The target is the pilus assembly protein PilZ from Methylobacterium.

Target sequence: MLDRRHTGRRDLFRIGELHLPGTSYPLGCLVLDASETGALIEVGFSDVIPDQFRLTVTADALDRRCEVVRRKKRTLGVTFLA

Starting antibody Fv, each chain numbered sequentially: VH: EVQLVESGGGLVQPGGSLRLSCAASGFIFINSVIHWVRQAPGKGLEWVASIKVRDGETSYADSVKGRFTISADTSKNTAYLQMNSLRAEDTAVYYCARSPYLDFVPGLGPDYWGQGTLVTVSS VL: DIQMTQSPSSLSASVGDRVTITCRASQSIDDDLAWYQQKPGKAPKLLIYSASYLKSGVPSRFSGSRSGTDFTLTISSLQPEDFATYYCQQSYSEPLTFGQGTKVEIK

In silico complex, binder last:
Amino acid sequence: MLDRRHTGRRDLFRIGELHLPGTSYPLGCLVLDASETGALIEVGFSDVIPDQFRLTVTADALDRRCEVVRRKKRTLGVTFLA
Amino acid sequence: EVQLVESGGGLVQPGGSLRLSCAASGFIFINSVIHWVRQAPGKGLEWVASIKVRDGETSYADSVKGRFTISADTSKNTAYLQMNSLRAEDTAVYYCARSPYLDFVPGLGPDYWGQGTLVTVSS
Amino acid sequence: DIQMTQSPSSLSASVGDRVTITCRASQSIDDDLAWYQQKPGKAPKLLIYSASYLKSGVPSRFSGSRSGTDFTLTISSLQPEDFATYYCQQSYSEPLTFGQGTKVEIK
């Protein structure tokens, strides 16, 4: 983006669930950071995560469709869809 | 589906002005960065300008600073490129492109592009 | 400014060939590199983001990799629809910069 020094909000880590197309069981994740526009999450070693899925975080009443916009190892940057 | 539709291209004389529009749909416009990227005939891609829609922060390539102005109107889900003092070397197809914006995820680039609008600067 | 040096400028290949295109950054850009495909008269289309990850809907014959500041796009078995021009692009810092492009032609 325009300024690499953008300050993200650092908060207590939260446990979330990924609901993938065509699967019956959600996958667990750790929410490392979040804002009104998206989230930074960490997923399991062997998890194969598609570009789009639903993210729920019960503690925050979050339930949003997401698109992956950046991947680095097990860390995903996701933007919330409408 | 994500769509970006450019308009406003055409033939203009050197020294003239032209305003391009980029109508956006299928994504949350205020959560995005809108870019203009141009391609001269038979040449590669050149970044021109960007705007972070939420706060209006802009940036420009050195080749267009002082002559071009990027802007966005959230009520119309539309970004604009005002091009003044046009030169022959500004002749190109101008693409509008989107990247998402996240405070805590740097380095996001264009992921969706429009089909482009041709600007020809010629006497 | 970060210069992206892409090679080769063009290549000729047959259907079924393995094609390799390289891009070198003039400084570290982390994994902030994308690969685009552009066909004549069309907009660029994102193939690979974060250096090595396929955008949804892109065939698995495309792959990307990084070694330091060297980045590679590989097409494992070239198909007729893959004849196009390919660009790398860094988004680590402004100005955003592209490689000069690689035209892949039918032989």

All structures and effects here come from comparing predicted interfaces, and none is measured.

## Design 1: heavy L108I

The swap heavy L108I leaves predicted affinity about where it starts. Leucine rests against target V69 and R70, while isoleucine reaches only V69. Nearby, heavy V105 meets target G77 and the heavy P106 backbone hydrogen-bonds to target R70, which may offset the loss. The starting sequence remains the working design.

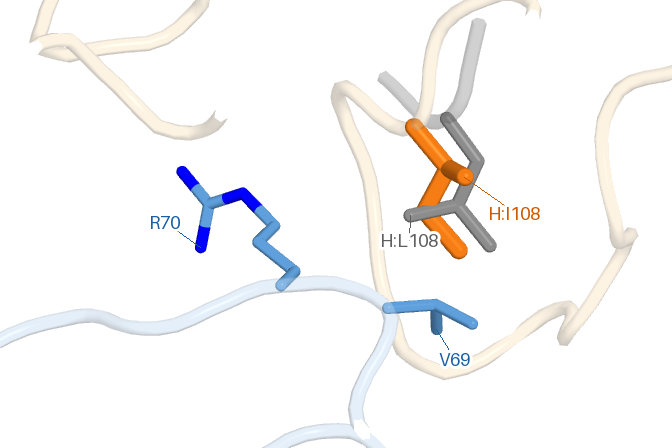
Heavy L108I beside target V69 and R70, with the old side chain gray, the new one orange and target residues blue. Here and below, any dashes link polar atoms that lie close in one sampled model; the text counts only contacts that most of the models share.

## Design 2: heavy L102F/D111S

Heavy L102F/D111S gives a large predicted loss. Beforehand, heavy L102 lies against target T37, G38 and G77, and heavy D111 sits near the like-charged target E67. The variant cannot be placed reliably on the target, so its contacts are unknown. Phenylalanine may be too bulky so close to the target backbone, but neither swap is tested alone. Both are dropped.

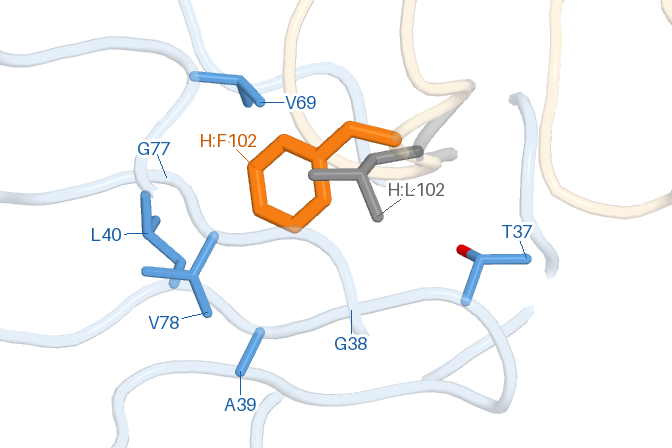
Heavy L102F among target T37, G38, V69 and G77.

## Design 3: heavy F104S, light D30S/Y92W

Predicted affinity falls sharply with heavy F104S and light D30S/Y92W, and no dependable bound arrangement emerges. Serine removes the heavy F104 ring that covers target D33 to S35 and G38 to L40. Light D30 gives up the charge that pairs with target R70 and K72, while light Y92 has no stable contact to lose. The missing ring is a plausible cause, though not an isolated one. The working design stands.

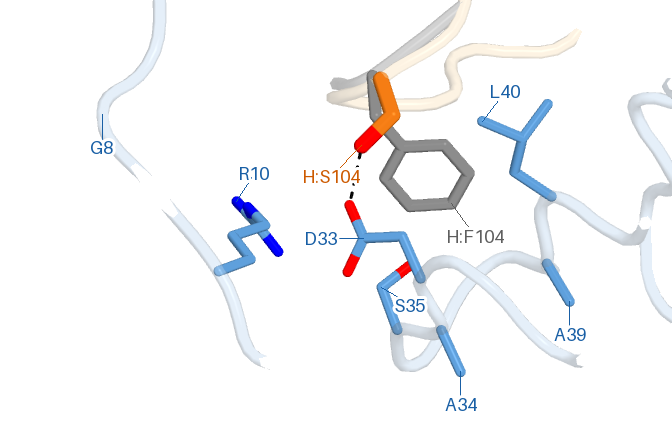
Heavy F104S near target D33, A34, S35, A39 and L40.

## Design 4: heavy L102V

Heavy L102V is expected to enhance affinity. Leucine touches target T37, G38 and G77, whereas the shorter valine settles against G38 and T79. Heavy D103 now hydrogen-bonds to target S35 and takes over from heavy Y101 in making a backbone hydrogen bond to target T37. A compact hydrophobic side chain seems to let this loop, CDR-H3, sit better against the target's turn. The swap enters the working design.

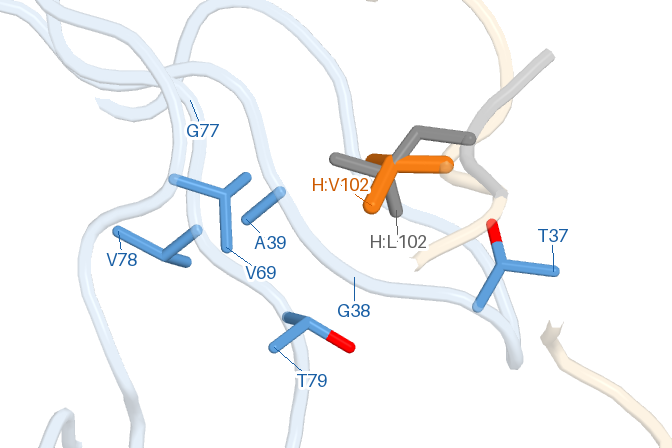
Heavy L102V with target T37, G38, G77 and T79.

## Design 5: heavy I28V, light K55I

Together, heavy I28V and light K55I are predicted to be harmful. Valine loses isoleucine's contact with target A82. Light K55 trades a salt bridge to target E67 for a glancing contact with target D51, and the hydrogen bond from heavy Y112 to E67 also disappears. Shorter reach and lost charge could each contribute, and neither swap is kept.

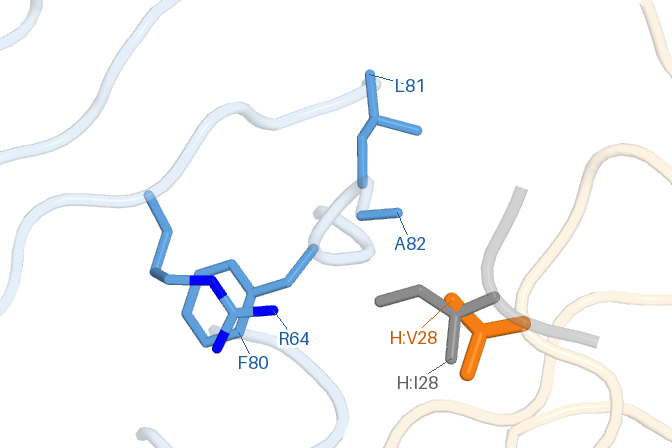
Heavy I28V near target R64, F80, L81 and A82.

## Design 6: heavy I28T, light K55A

Heavy I28T with light K55A brings a large predicted loss and is discarded. Neither new side chain holds on to the target, so the contact with target A82 and the salt bridge to target E67 are gone. The antibody shifts position, and heavy P100 leaves target T79. Along with design 5, this suggests that one or both positions help to orient the antibody.

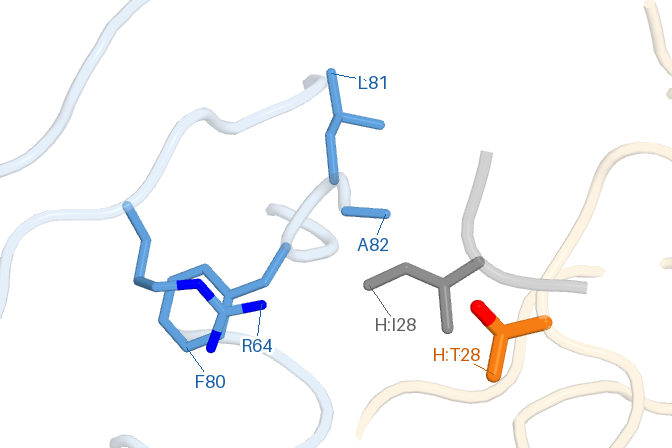
Heavy I28T beside target F80, L81 and A82.

## Design 7: heavy V102L/L108P

Heavy V102L/L108P is expected to reduce affinity greatly. The restored leucine lies against target V69 and R70, away from valine's site at G38 and T79, and proline keeps V69 but loses R70. Heavy D103 also loses its hydrogen bonds to target T37. That fits the idea that a longer residue at heavy 102 displaces its neighbor, although proline may distort the loop too. The working design is unchanged.

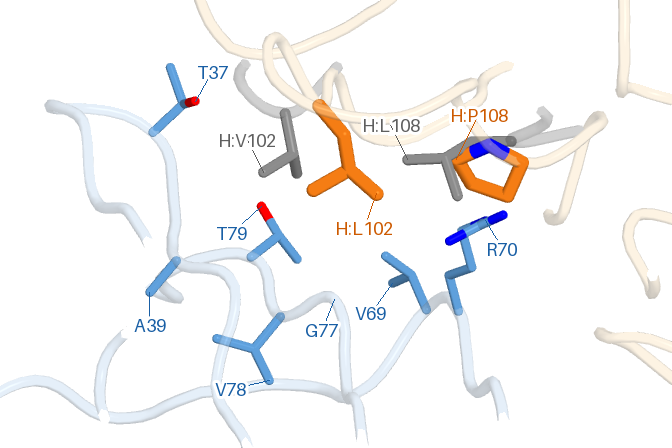
Heavy V102L/L108P with target T37, V69, R70 and T79.

## Design 8: heavy P100A/V105L

With heavy P100A/V105L, predicted affinity rises. Each position keeps its partners: target V69 and T79 for alanine, target R70 and G77 for leucine. Around them, heavy V102 gains target T37, heavy F104 gains target G38 and heavy Y112 leans on target E67, although light D30 and D32 lose their salt bridges to target R70. A freer backbone or a longer hydrophobic side chain may improve the loop's fit. Both swaps are carried forward.

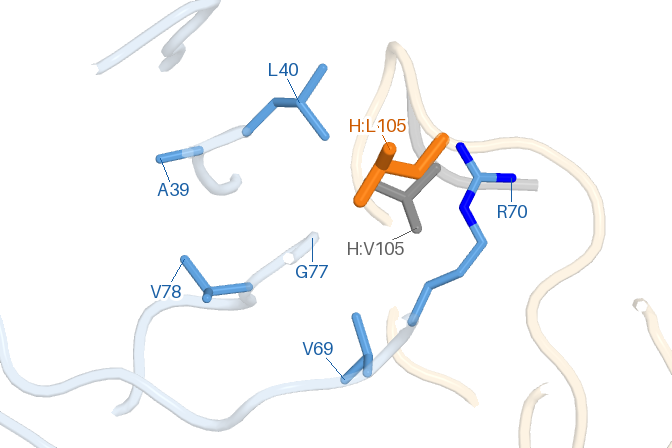
Heavy V105L near target L40, V69, R70 and G77.

## Design 9: light S52T

Light S52T is predicted to be harmless but offers no gain, and it is not adopted. Neither serine nor threonine makes lasting contact with the target. Heavy L105 loses touch with target R70 and light D30 loses its salt bridge to target K72, which suggests that these contacts contribute little here.

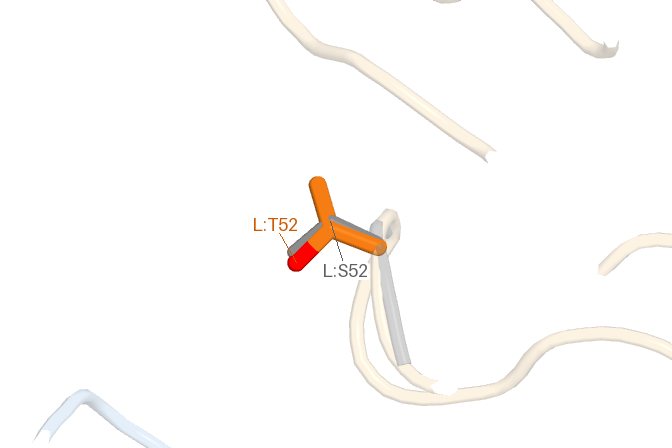
Light S52T, with no target residue close enough to draw.

## Design 10: heavy D103S/F104L

A large predicted loss follows heavy D103S/F104L. Aspartate hydrogen-bonds to target S35 and T37, which serine only grazes. Leucine retains part of phenylalanine's footprint but misses target G38 and L40. Salt bridges from light D30 and D32 to target R70 return without rescuing the design, so close fit at this turn appears to matter more than those charges. Both swaps are rejected.

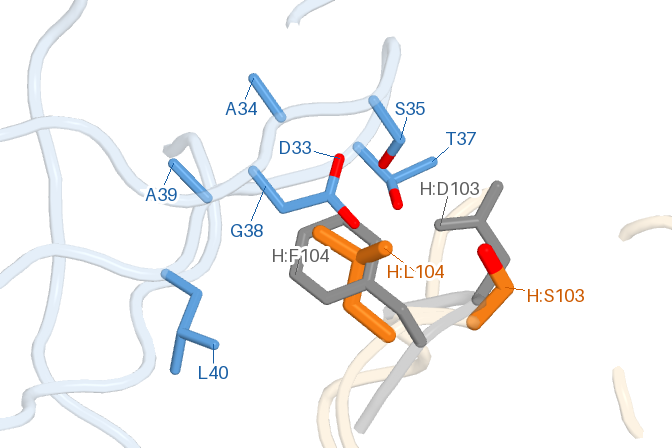
Heavy D103S/F104L against target D33, S35, T37, G38 and L40.

## Design 11: heavy V102K/D103E, light K55A

Heavy V102K/D103E with light K55A is predicted to be very harmful, and the modelled complex is too uncertain to read. The swaps put a charge where valine meets target T37, G38 and T79, lengthen the acid that bonds to target S35 and T37, and remove the lysine paired with target E67. Any of these could be responsible, and none is retained.

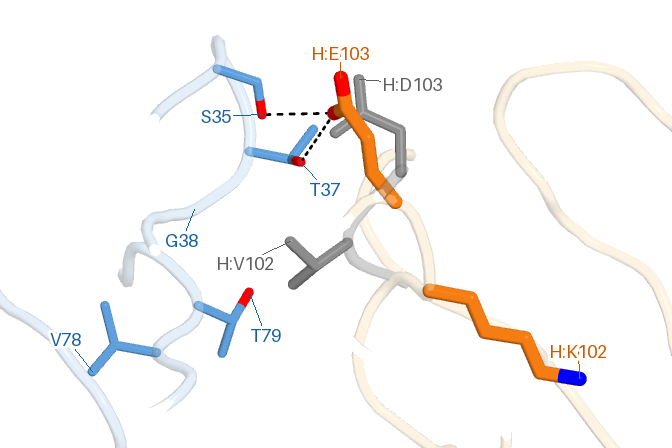
Heavy V102K/D103E near target S35, T37, G38 and T79.

## Design 12: heavy I28Y

Predicted affinity falls with heavy I28Y. Tyrosine touches target L81 and A82 just as isoleucine does, so the local contacts do not explain the result. Farther away, heavy Y112 lets go of target E67 and light D30 loses its salt bridge to target K72, perhaps because the larger ring nudges the antibody. Isoleucine stays.

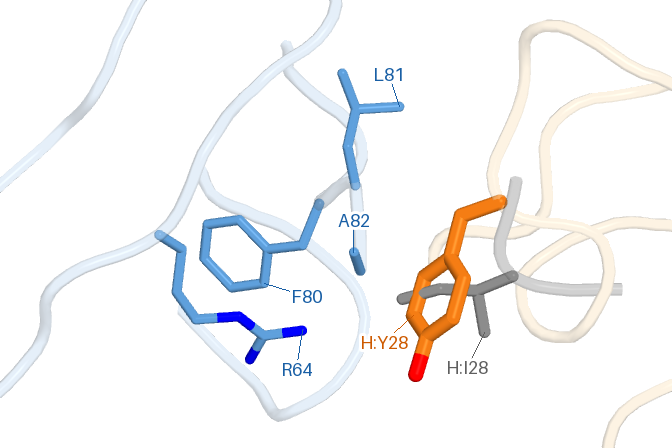
Heavy I28Y with target R64, F80, L81 and A82.

## Design 13: heavy I30R/P106S/D111N

Heavy I30R/P106S/D111N yields a predicted gain. Asparagine replaces a negative charge beside target E67 with an amide that hydrogen-bonds to it. Heavy 30 has no stable target contact before or after, and heavy S106 only brushes target R70, where proline makes a backbone hydrogen bond. Heavy Y112 leaves E67, while target D51 gains a salt bridge from light K55 and hydrogen bonds from light S56. Relief of charge repulsion is a reasonable explanation, but D111N is not tested alone. All three swaps join the working design.

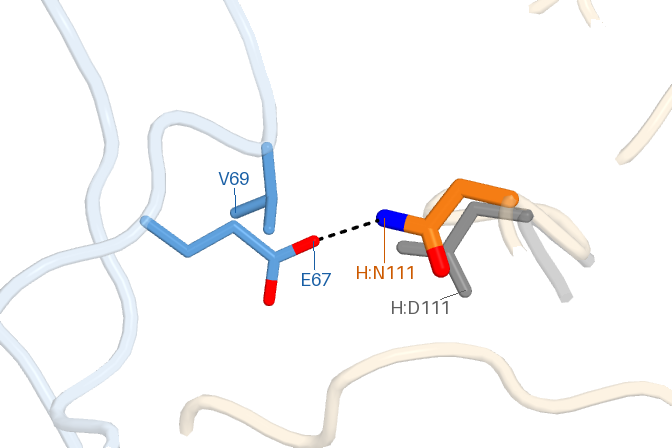
Heavy D111N beside target E67 and V69.

## Design 14: heavy L105S, light Y53F

Combining heavy L105S with light Y53F is expected to reduce affinity sharply. Serine gives up leucine's contact with target G77 and hardly reaches target R70. Phenylalanine still lies along target R71 but lacks the hydroxyl that bonds to the target K73 backbone. The cost may come from the lost hydrophobic cover, the lost hydrogen bond or both. The pair is set aside.

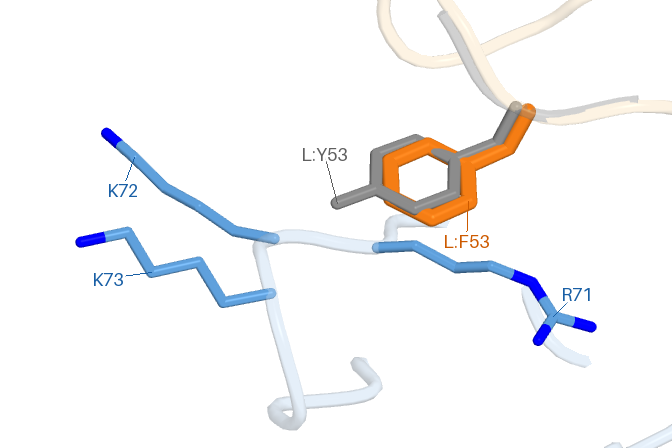
Light Y53F alongside target R71, K72 and K73.

## Design 15: heavy V102K/N111L

Heavy V102K/N111L sends predicted affinity steeply down. Lysine keeps none of valine's contacts with target T37, G38 and T79, and leucine cannot make asparagine's hydrogen bond to target E67. Heavy D103 loses its backbone bond to T37, and heavy F104 lifts off target D33 and A34. A long, charged residue at heavy 102 may unseat this stretch, consistent with design 11. Neither swap is kept.

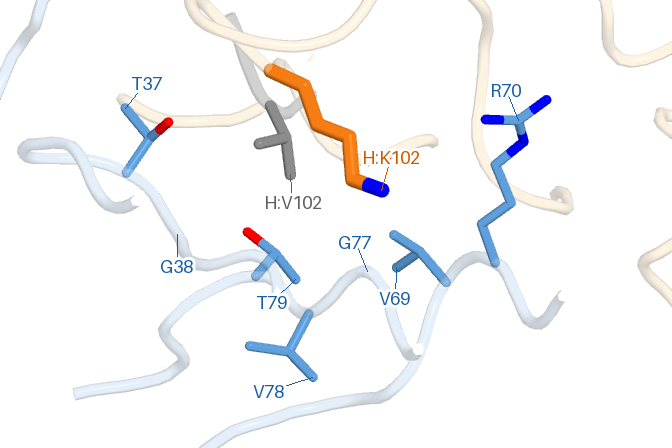
Heavy V102K among target T37, G38, G77 and T79.

## Design 16: heavy N31L, light Y53W/K55I

The result for heavy N31L with light Y53W/K55I is a predicted loss. Leucine touches target T37 as asparagine does. Tryptophan keeps target R71 but loses the bond to the K73 backbone, and isoleucine cannot form lysine's salt bridge to target D51. Hydrogen bonds from light S56 to D51 and from heavy N111 to target E67 also go. These polar losses may explain the result, and the working design stands.

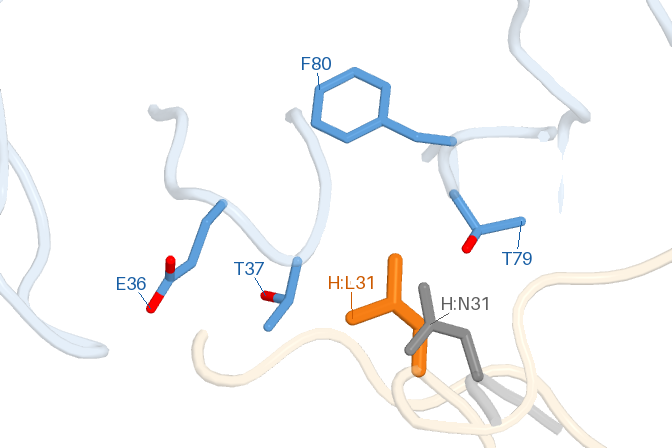
Heavy N31L near target E36, T37, T79 and F80.

## Design 17: heavy I28A/V102L/L108I

Heavy I28A/V102L/L108I is predicted to be strongly harmful. Alanine no longer reaches target L81 and A82. Leucine keeps only target G38, and heavy D103 loses its bond to target S35 and its backbone bond to T37. Heavy R98 also loses a salt bridge to target E67. Heavy I108 retains target V69 and R70 and is about neutral in design 1, so the other swaps are the likelier causes. All are dropped.

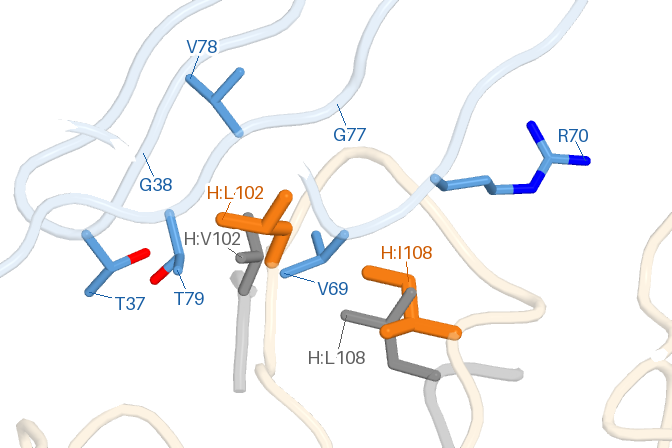
Heavy V102L/L108I with target T37, G38, V69, R70 and T79.

## The final design

Design 13 is the best overall, with a large predicted gain over the start. It carries heavy I30R/P100A/L102V/V105L/P106S/D111N and an unchanged light chain, and its interface is modelled with confidence.

Final sequence: VH: EVQLVESGGGLVQPGGSLRLSCAASGFIFRNSVIHWVRQAPGKGLEWVASIKVRDGETSYADSVKGRFTISADTSKNTAYLQMNSLRAEDTAVYYCARSAYVDFLSGLGPNYWGQGTLVTVSS VL: DIQMTQSPSSLSASVGDRVTITCRASQSIDDDLAWYQQKPGKAPKLLIYSASYLKSGVPSRFSGSRSGTDFTLTISSLQPEDFATYYCQQSYSEPLTFGQGTKVEIK

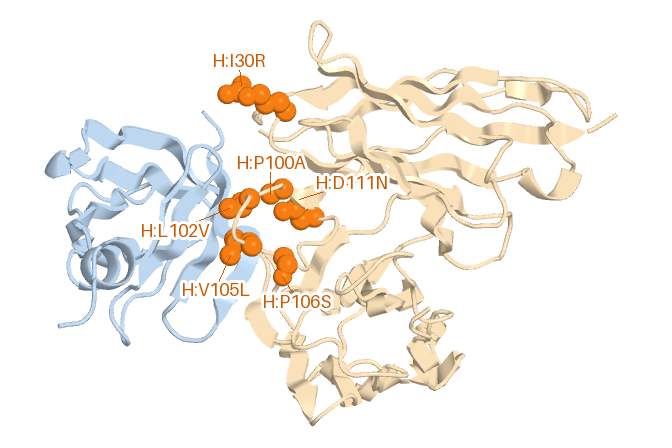
The whole final complex, with the target pale blue, the antibody pale orange and side chains that differ from the start as orange spheres.

The predictions favor a CDR-H3 that fits closely over target D33 to L40, with a compact valine at heavy 102, a hydrogen-bonding aspartate at heavy 103 and a broad aromatic ring at heavy 104. Of these, only valine is supported by a single swap. Hydrophobic heavy A100, L105 and L108 cover the adjoining target surface at V69, R70, G77 and T79, and a mid-sized isoleucine at heavy 28 suits target L81 and A82.

Around this core, the predictions favor positive or neutral polar partners for the target's acids: heavy R98 and N111 for E67, and light Y49, K55 and S56 for D51. Light Y49, S50 and Y53 hold target R71, with the Y53 hydroxyl reaching the target K73 backbone. Salt bridges from light D30 and D32 appear more dispensable. The changes to avoid, judged mostly from combined swaps, are bulk or charge at heavy 102, smaller side chains at heavy 103 to 105, resizing heavy 28, an acid beside target E67, and removing the light K55 charge or the light Y53 hydroxyl.